A tyrosine near the end of a helix marks this site on the target, a general secretion pathway domain protein from Bacillaceae (the sequence may cover just one domain). Together with nearby leucines it forms a hydrophobic patch, bordered by polar and charged loop residues.

Target sequence: MRYRMGPLEKEEVAGYIEHRMKQAGAKHPIFTPSALEAIALQSRGWPRVINTLATTCLLYGYQLKKEAIDEEVVRMAAEEMGY

The starting design is a 71-residue minibinder: SEEELENLTPRQIEIMEVALRVVEIMLEELEKEEEEGEEDEAEEDKLNKKQLKKQKKRLEKIKKEVEEAEQ

Predicted complex (target, then binder):
Amino acid sequence: MRYRMGPLEKEEVAGYIEHRMKQAGAKHPIFTPSALEAIALQSRGWPRVINTLATTCLLYGYQLKKEAIDEEVVRMAAEEMGY
Amino acid sequence: SEEELENLTPRQIEIMEVALRVVEIMLEELEKEEEEGEEDEAEEDKLNKKQLKKQKKRLEKIKKEVEEAEQ
Repeated sequence: MRYRMGPLEKEEVAGYIEHRMKQAGAKHPIFTPSALEAIALQSRGWPRVINTLATTCLLYGYQLKKEAIDEEVVRMAAEEMGY
Repeated sequence: SEEELENLTPRQIEIMEVALRVVEIMLEELEKEEEEGEEDEAEEDKLNKKQLKKQKKRLEKIKKEVEEAEQ
């Protein structure tokens, strides 16, 4: 299996996302703390859901001309995905 | 328009660039998993891959528009 059998813990979700942002070249925090918490809650820690939700948030953040991804963007992304 | 693109802050531009790079990395990981002999792709993995490819095309179009506005 490519993923862990169980979901990531809430604190692990934030670190996972931040690691991905740095891997992609981020120099500044991309997601606010409240956004990271919202993603953890919405995804329930499942890595595939985290990945899709985070990428949708980045796209919406750009379209809305955000300087950081906040909880509002997370809610919009979750609704788009049908959560 | 060029004025909208010239008014983007460095943080807004960073989000666009990171978005594209994240999608590229995720696609590379999914394709690598296929090559490493992971048996039968789950249907959800196929849909996720299609979604990521769609997002990548959208982001590349946006990036191209930004680059053209700067030139």

The binder's second helix lies across target L58 and Y62, with its first turns next to the target loops that carry H28 and E67. Its third helix runs along target T52, T55, L59 and Y62. Each step modifies the parent sequence, meaning the best design so far, and is compared with it. Every structure here, and every gain, loss or tie, is computed rather than measured.

The thing to know about the first step, D45Q in the binder's third helix, is that it leaves the predicted interaction with the target about the same. The aspartate forms a salt bridge with target R48, whereas the neutral glutamine only grazes that arginine. This charge pair seems to contribute little, and the substitution is not kept.

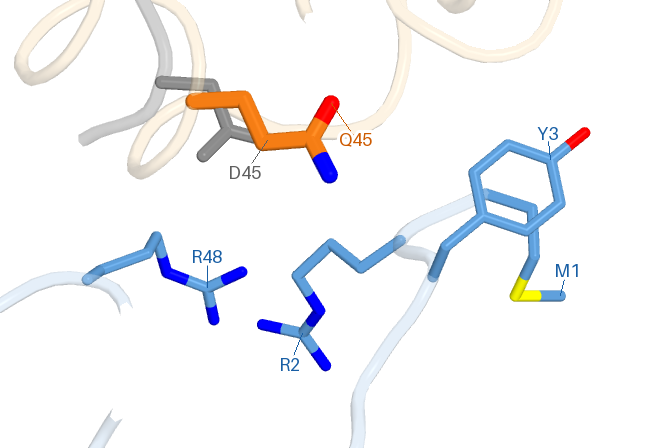
Binder substitution D45Q, with the old side chain in gray, the new one in orange, and target M1, R2, Y3 and R48 in blue. These views use one predicted model apiece and draw its polar contacts as dashes; the discussion ignores those that don't recur across predictions.

The computed binding call for E38Y is no real change. Position 38 sits in a binder loop, where neither glutamate nor tyrosine keeps a lasting contact with the target, so the added ring presumably has nothing to bury itself against. The parent sequence stays as it is.

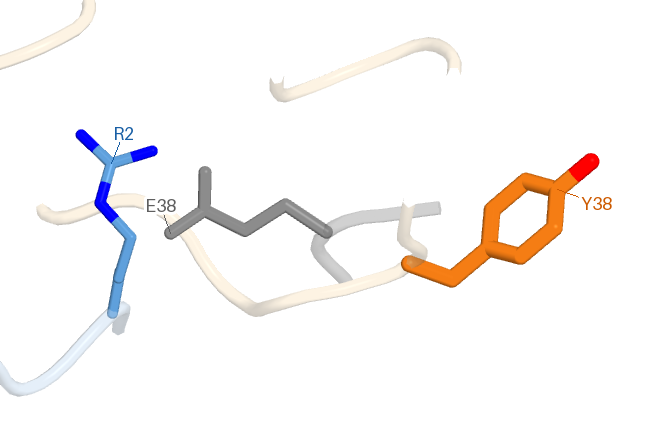
Binder substitution E38Y, shown with target R2.

With E14F in the second helix, the modelled complex seems more loosely bound. The glutamate hydrogen-bonds to the backbone of target K27 and H28 and to the H28 side chain, and rests against I30. Phenylalanine cannot make those bonds and lies against target G25, A26 and I30. Binder V18 and V22 gain some packing, but T9 and Q12 lose theirs on target E67, as does R11 on H28. A bulky ring may unsettle this end of the helix. E14 stays.

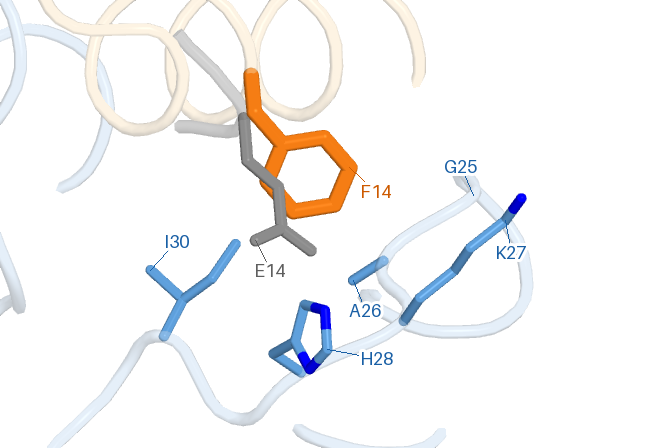
Binder substitution E14F beside target G25, A26, K27, H28 and I30.

On the matter of V22I, midway along the second helix, predicted binding is essentially unaffected. Valine touches target A24 and L58. Isoleucine touches R20, M21 and A24, while binder V18 takes up the contact with L58. The extra carbon appears to redistribute hydrophobic packing without improving it, and the parent sequence keeps valine.

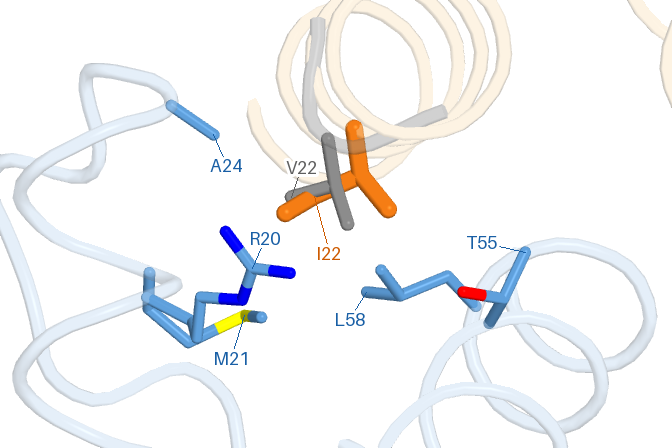
Binder substitution V22I among target R20, M21, A24, T55 and L58.

Note that V18I, a turn earlier, is expected to leave the complex about as stable as before. The larger side chain extends its reach from target A26 to A24 and G25 as well. However, binder E14 loses its hydrogen bond to the target H28 backbone, and binder Q12 and I15 lose packing against target E67 and I30, respectively. These changes plausibly cancel, and the step is not carried forward.

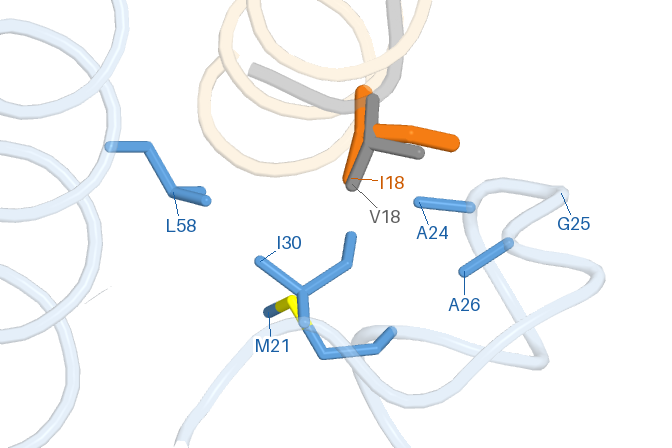
Binder substitution V18I with target M21, A24, G25, A26, I30 and L58.

Against the target, the R11H form is predicted to perform on a par with the parent sequence. Near the start of the second helix, histidine sits against target H28 and E67 as arginine does, and both it and binder Q12 gain a hydrogen bond to E67. Elsewhere, the losses include the polar links from binder D45 and N48 to target R48 and T52. The trade looks even, and R11 remains.

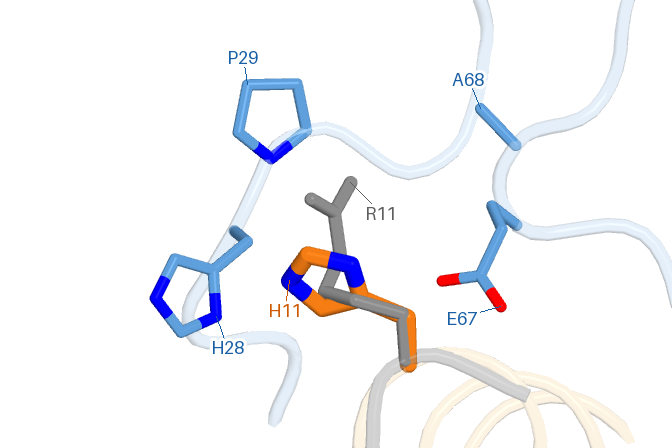
Binder substitution R11H next to target H28, P29, E67 and A68.

The thing to know about E33D with E38Q is that the pair makes little difference to the computed interaction. Binder position 33, in the second helix, has no persistent target contact with either acid, and the loop glutamine at 38 only brushes target R4. Neither substitution is adopted at this step.

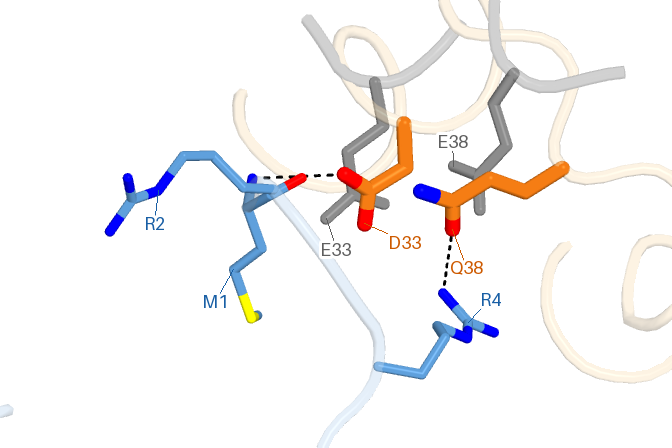
Binder substitutions E33D and E38Q, shown with target M1, R2 and R4.

The predicted binding call for I62F, in the binder's third helix, is a large gain. Both isoleucine and phenylalanine lie against target Y62, but a flat, nonpolar phenyl ring offers a broader face and probably fits the tyrosine better. Binder E14, I15 and V18 also gain packing against target H28, K66 and L58, respectively, while some contacts around target N51, T52 and T55 drop away. As the only substitution in this step, I62F gets the credit, and it enters the parent sequence.

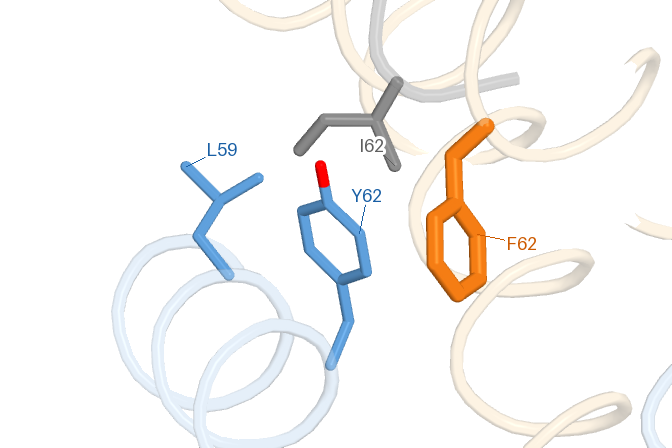
Binder substitution I62F beside target L59 and Y62.

With Q12F and F62W together, the modelled complex seems far more loosely bound. Binder Q12, early in the second helix, hydrogen-bonds to the backbone of target K65. Phenylalanine gives up that bond and simply leans on K65 and K66, and binder T9 loses its hydrogen bond and packing with target E67. Tryptophan at binder position 62 still meets target Y62. The lost polar contacts are a likely cause, though the larger ring could also contribute. Both substitutions are dropped.

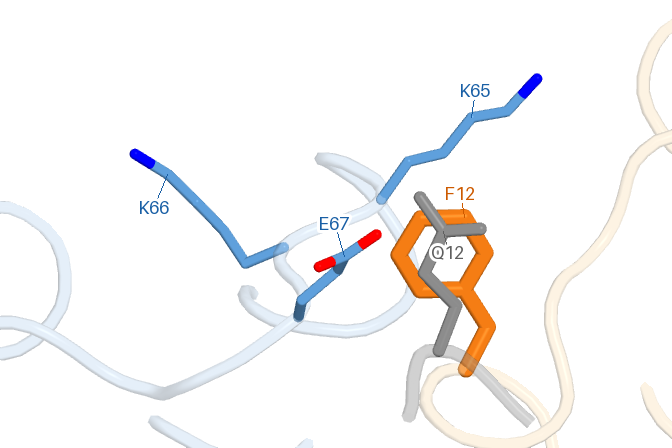
Binder substitution Q12F with target K65, K66 and E67.

On the matter of V18I combined with E67A in the binder's third helix, predicted binding suffers. Isoleucine again adds contact with target A24 and G25, while binder position 67 makes no regular target contact before or after. The binder shifts on the target: its Q55 leaves target L59 for T52 and T56, and its L59 parts from target Y62. V18I alone is neutral in the earlier parent sequence, so the cause could be E67A, the combination or the new background. Neither is kept.

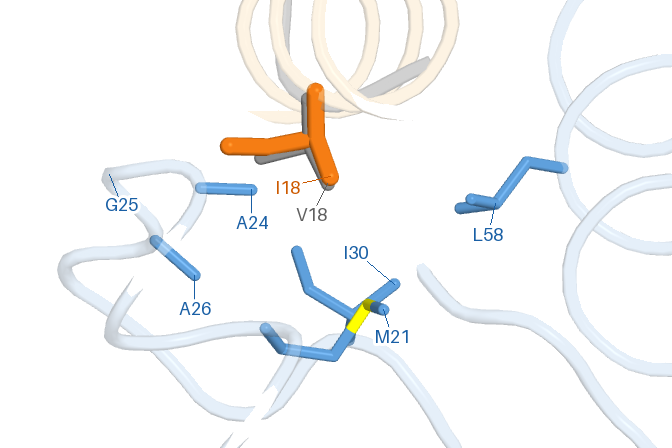
Binder substitution V18I amid target M21, A24, G25, A26, I30 and L58.

Note that M16L with E33D, both in the second helix, is expected to strengthen the complex. Leucine takes over methionine's contact with target Y62, and position 33 stays out of the interface. Binder L8 now reaches target Y62 too, and I15 gains target L58 and I69 while leaving K66. Binder E14 and V18 give up their packing on target H28 and L58. The branched, less flexible leucine may organize the cluster around the tyrosine, although its effect is not isolated from that of E33D. Both substitutions join the parent sequence.

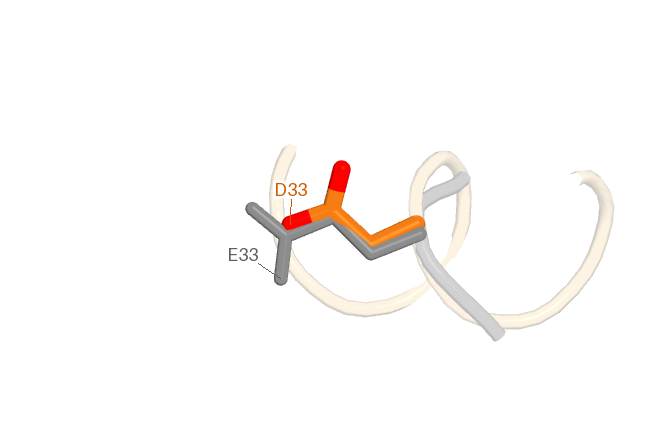
Binder substitution E33D, with the old binder laid onto the new pose and no target residue near enough to draw.

Against the target, the L30I form is computed to do about as well as the parent sequence. Neither isomer engages the target consistently from this spot late in the second helix, which probably explains why moving the branch point matters so little. L30 stays.

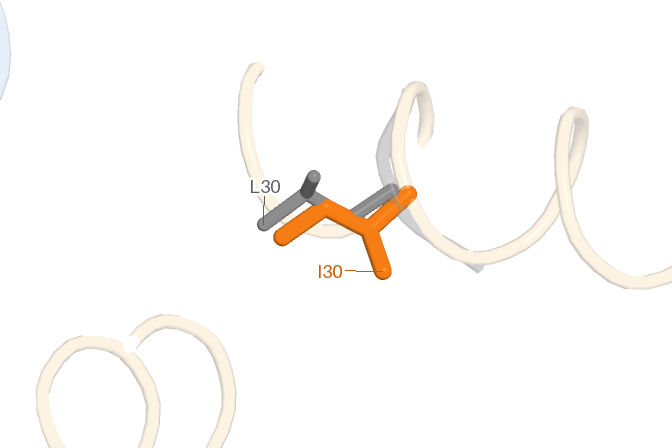
Binder substitution L30I, with no target residue within drawing range.

The thing to know about M26L is that it leaves predicted binding roughly where it is. From the second helix, methionine spans target N51 and T55. The shorter leucine reaches only N51, and binder V22 loses touch with target A24. This part of the interface seems to tolerate a little less packing, but the parent sequence retains methionine.

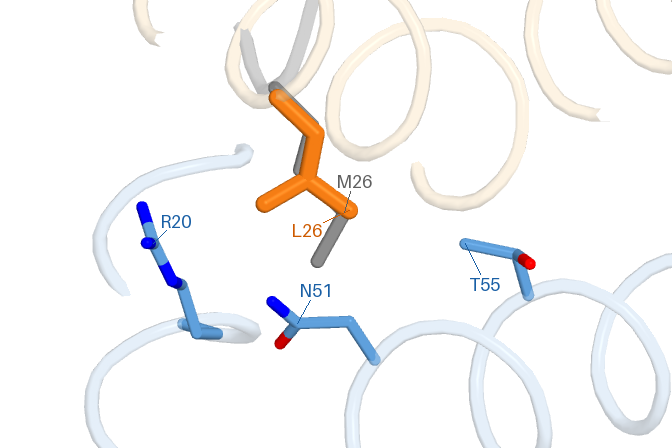
Binder substitution M26L near target R20, N51 and T55.

The computed binding call for E14V together with M26L is no appreciable change. Leucine behaves as in the previous step. Valine forfeits the glutamate's hydrogen bonds to target K27 and H28 and hardly reaches I30. Those bonds therefore look dispensable, perhaps because they only repay the cost of stripping water from a carboxylate. This suggests that the trouble with E14F lies more in its bulk. The pair is not adopted.

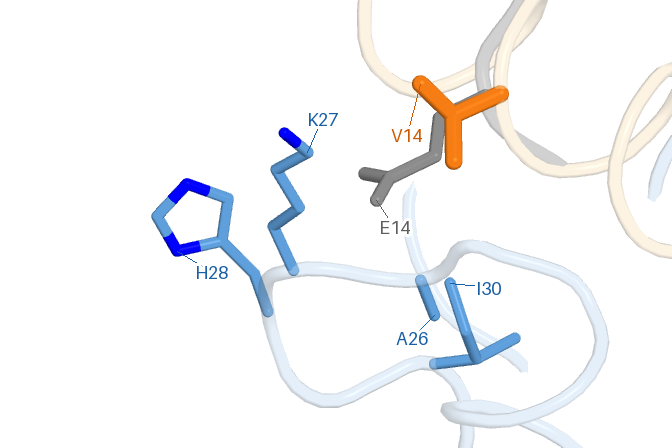
Binder substitution E14V beside target A26, K27, H28 and I30.

With Q55N in the third helix, the modelled complex seems about as tightly bound. The shorter amide still hydrogen-bonds to target T55 and T56, though it no longer packs against T55. Elsewhere, binder Q51 gains contact with target T52 and V22 loses target L58. Either amide appears to suit the threonines, and Q55 remains.

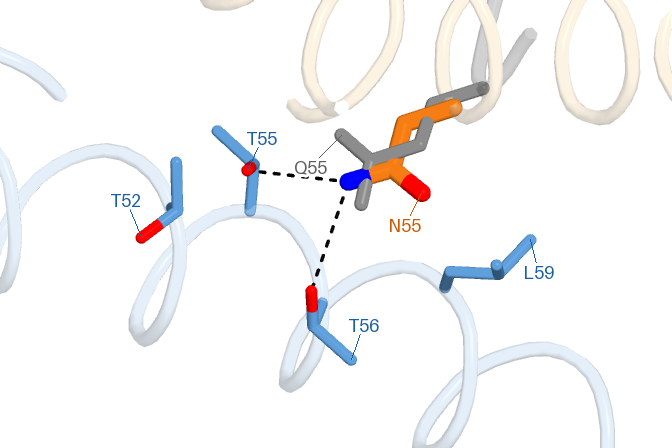
Binder substitution Q55N with target T52, T55, T56 and L59.

On the matter of L8V with F62Y, predicted binding suffers badly. Binder L8, in the loop before the second helix, rests on target Y62 and K65, which the shorter valine scarcely reaches. The binder's new tyrosine keeps phenylalanine's contacts with target L59, Y62 and Q63 and adds a hydrogen bond to Q63. Binder R11 leaves target H28 and bonds to the backbone of P29 and E67, while T9 again lets go of target E67. The new hydrogen bonds apparently fail to offset the losses, but the blame cannot be divided between the substitutions. Both are discarded.

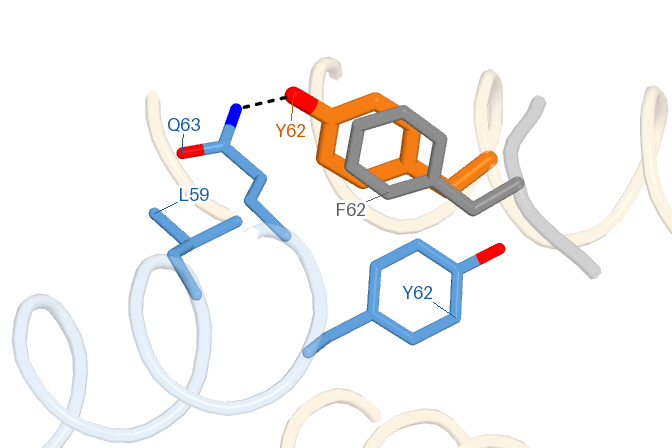
Binder substitution F62Y next to target L59, Y62 and Q63.

Note that E39G is expected to leave the complex essentially unchanged. Glycine removes a charge and adds flexibility to a binder loop, but neither residue holds a contact with the target. The parent sequence keeps E39.

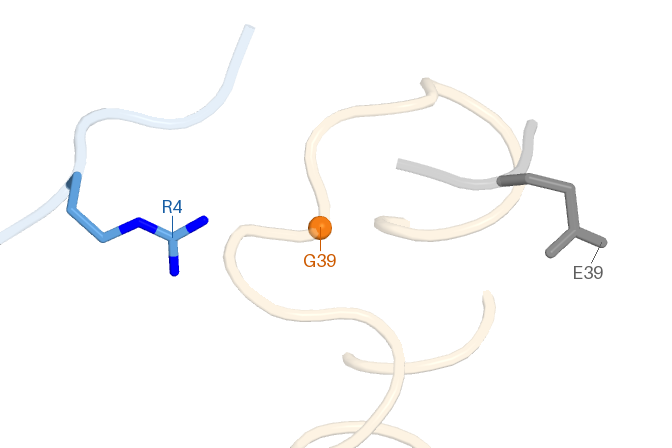
Binder substitution E39G and target R4, with the old binder laid onto the new pose.

Against the target, the A19G form is predicted to be level with the parent sequence. Alanine's methyl group projects from the second helix onto target L58, and glycine leaves only a marginal contact. That small piece of packing seems expendable. Glycine also generally destabilizes helices, though no penalty shows here. A19 stays.

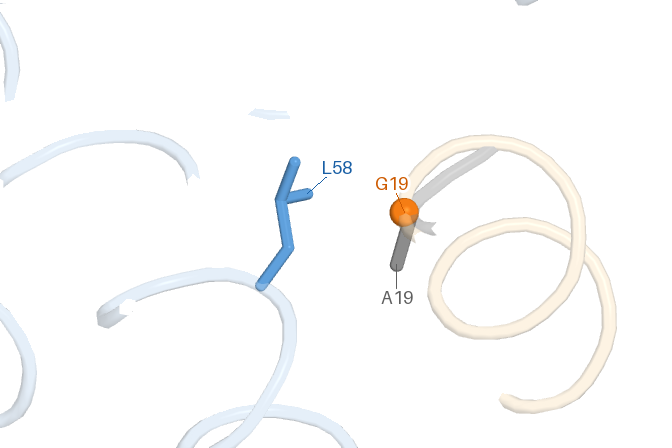
Binder substitution A19G beside target L58.

The best design overall carries M16L, E33D and I62F, and is predicted to bind far better than the starting design.

Final sequence: SEEELENLTPRQIEILEVALRVVEIMLEELEKDEEEGEEDEAEEDKLNKKQLKKQKKRLEKFKKEVEEAEQ

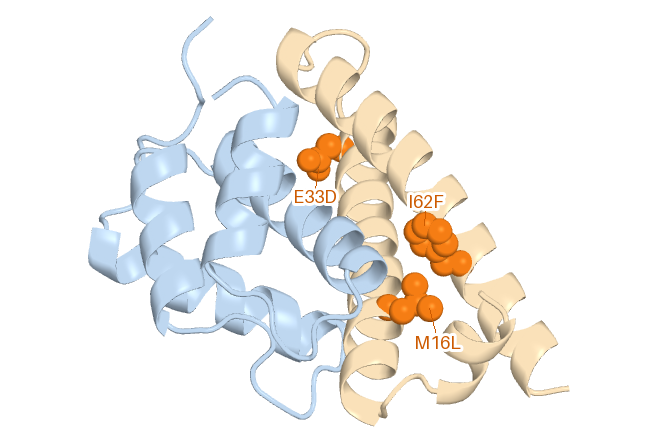
The whole final complex, with the target in pale blue, the binder in pale orange and the side chains that differ from the start as orange spheres.

The predictions favor a binder that surrounds target Y62 with well-fitted nonpolar side chains. The clearest case is phenylalanine at binder position 62, which also meets target L59 and Q63. Leucines at binder positions 8 and 16 and isoleucine at 15 complete the cluster, although the support for the leucines comes from paired substitutions and that for I15 from its contacts alone. Beside this cluster, the favored designs keep polar residues facing the target loop, with binder T9 bonding to target E67 and Q12 to the backbone of target K65. Both of the large predicted losses come with the loss of that T9 bond.

Farther out, the predictions are more permissive. Medium-sized hydrophobic residues serve at binder positions 22 and 26, either amide serves at 55, and position 14 accepts valine as well as glutamate. Substitutions at 30, 38 and 39 offer no computed benefit. The changes to avoid are a bulky ring at binder position 14 and the combinations Q12F with F62W, L8V with F62Y, and V18I with E67A, each of which disturbs modelled contacts with target Y62 or the neighboring loops.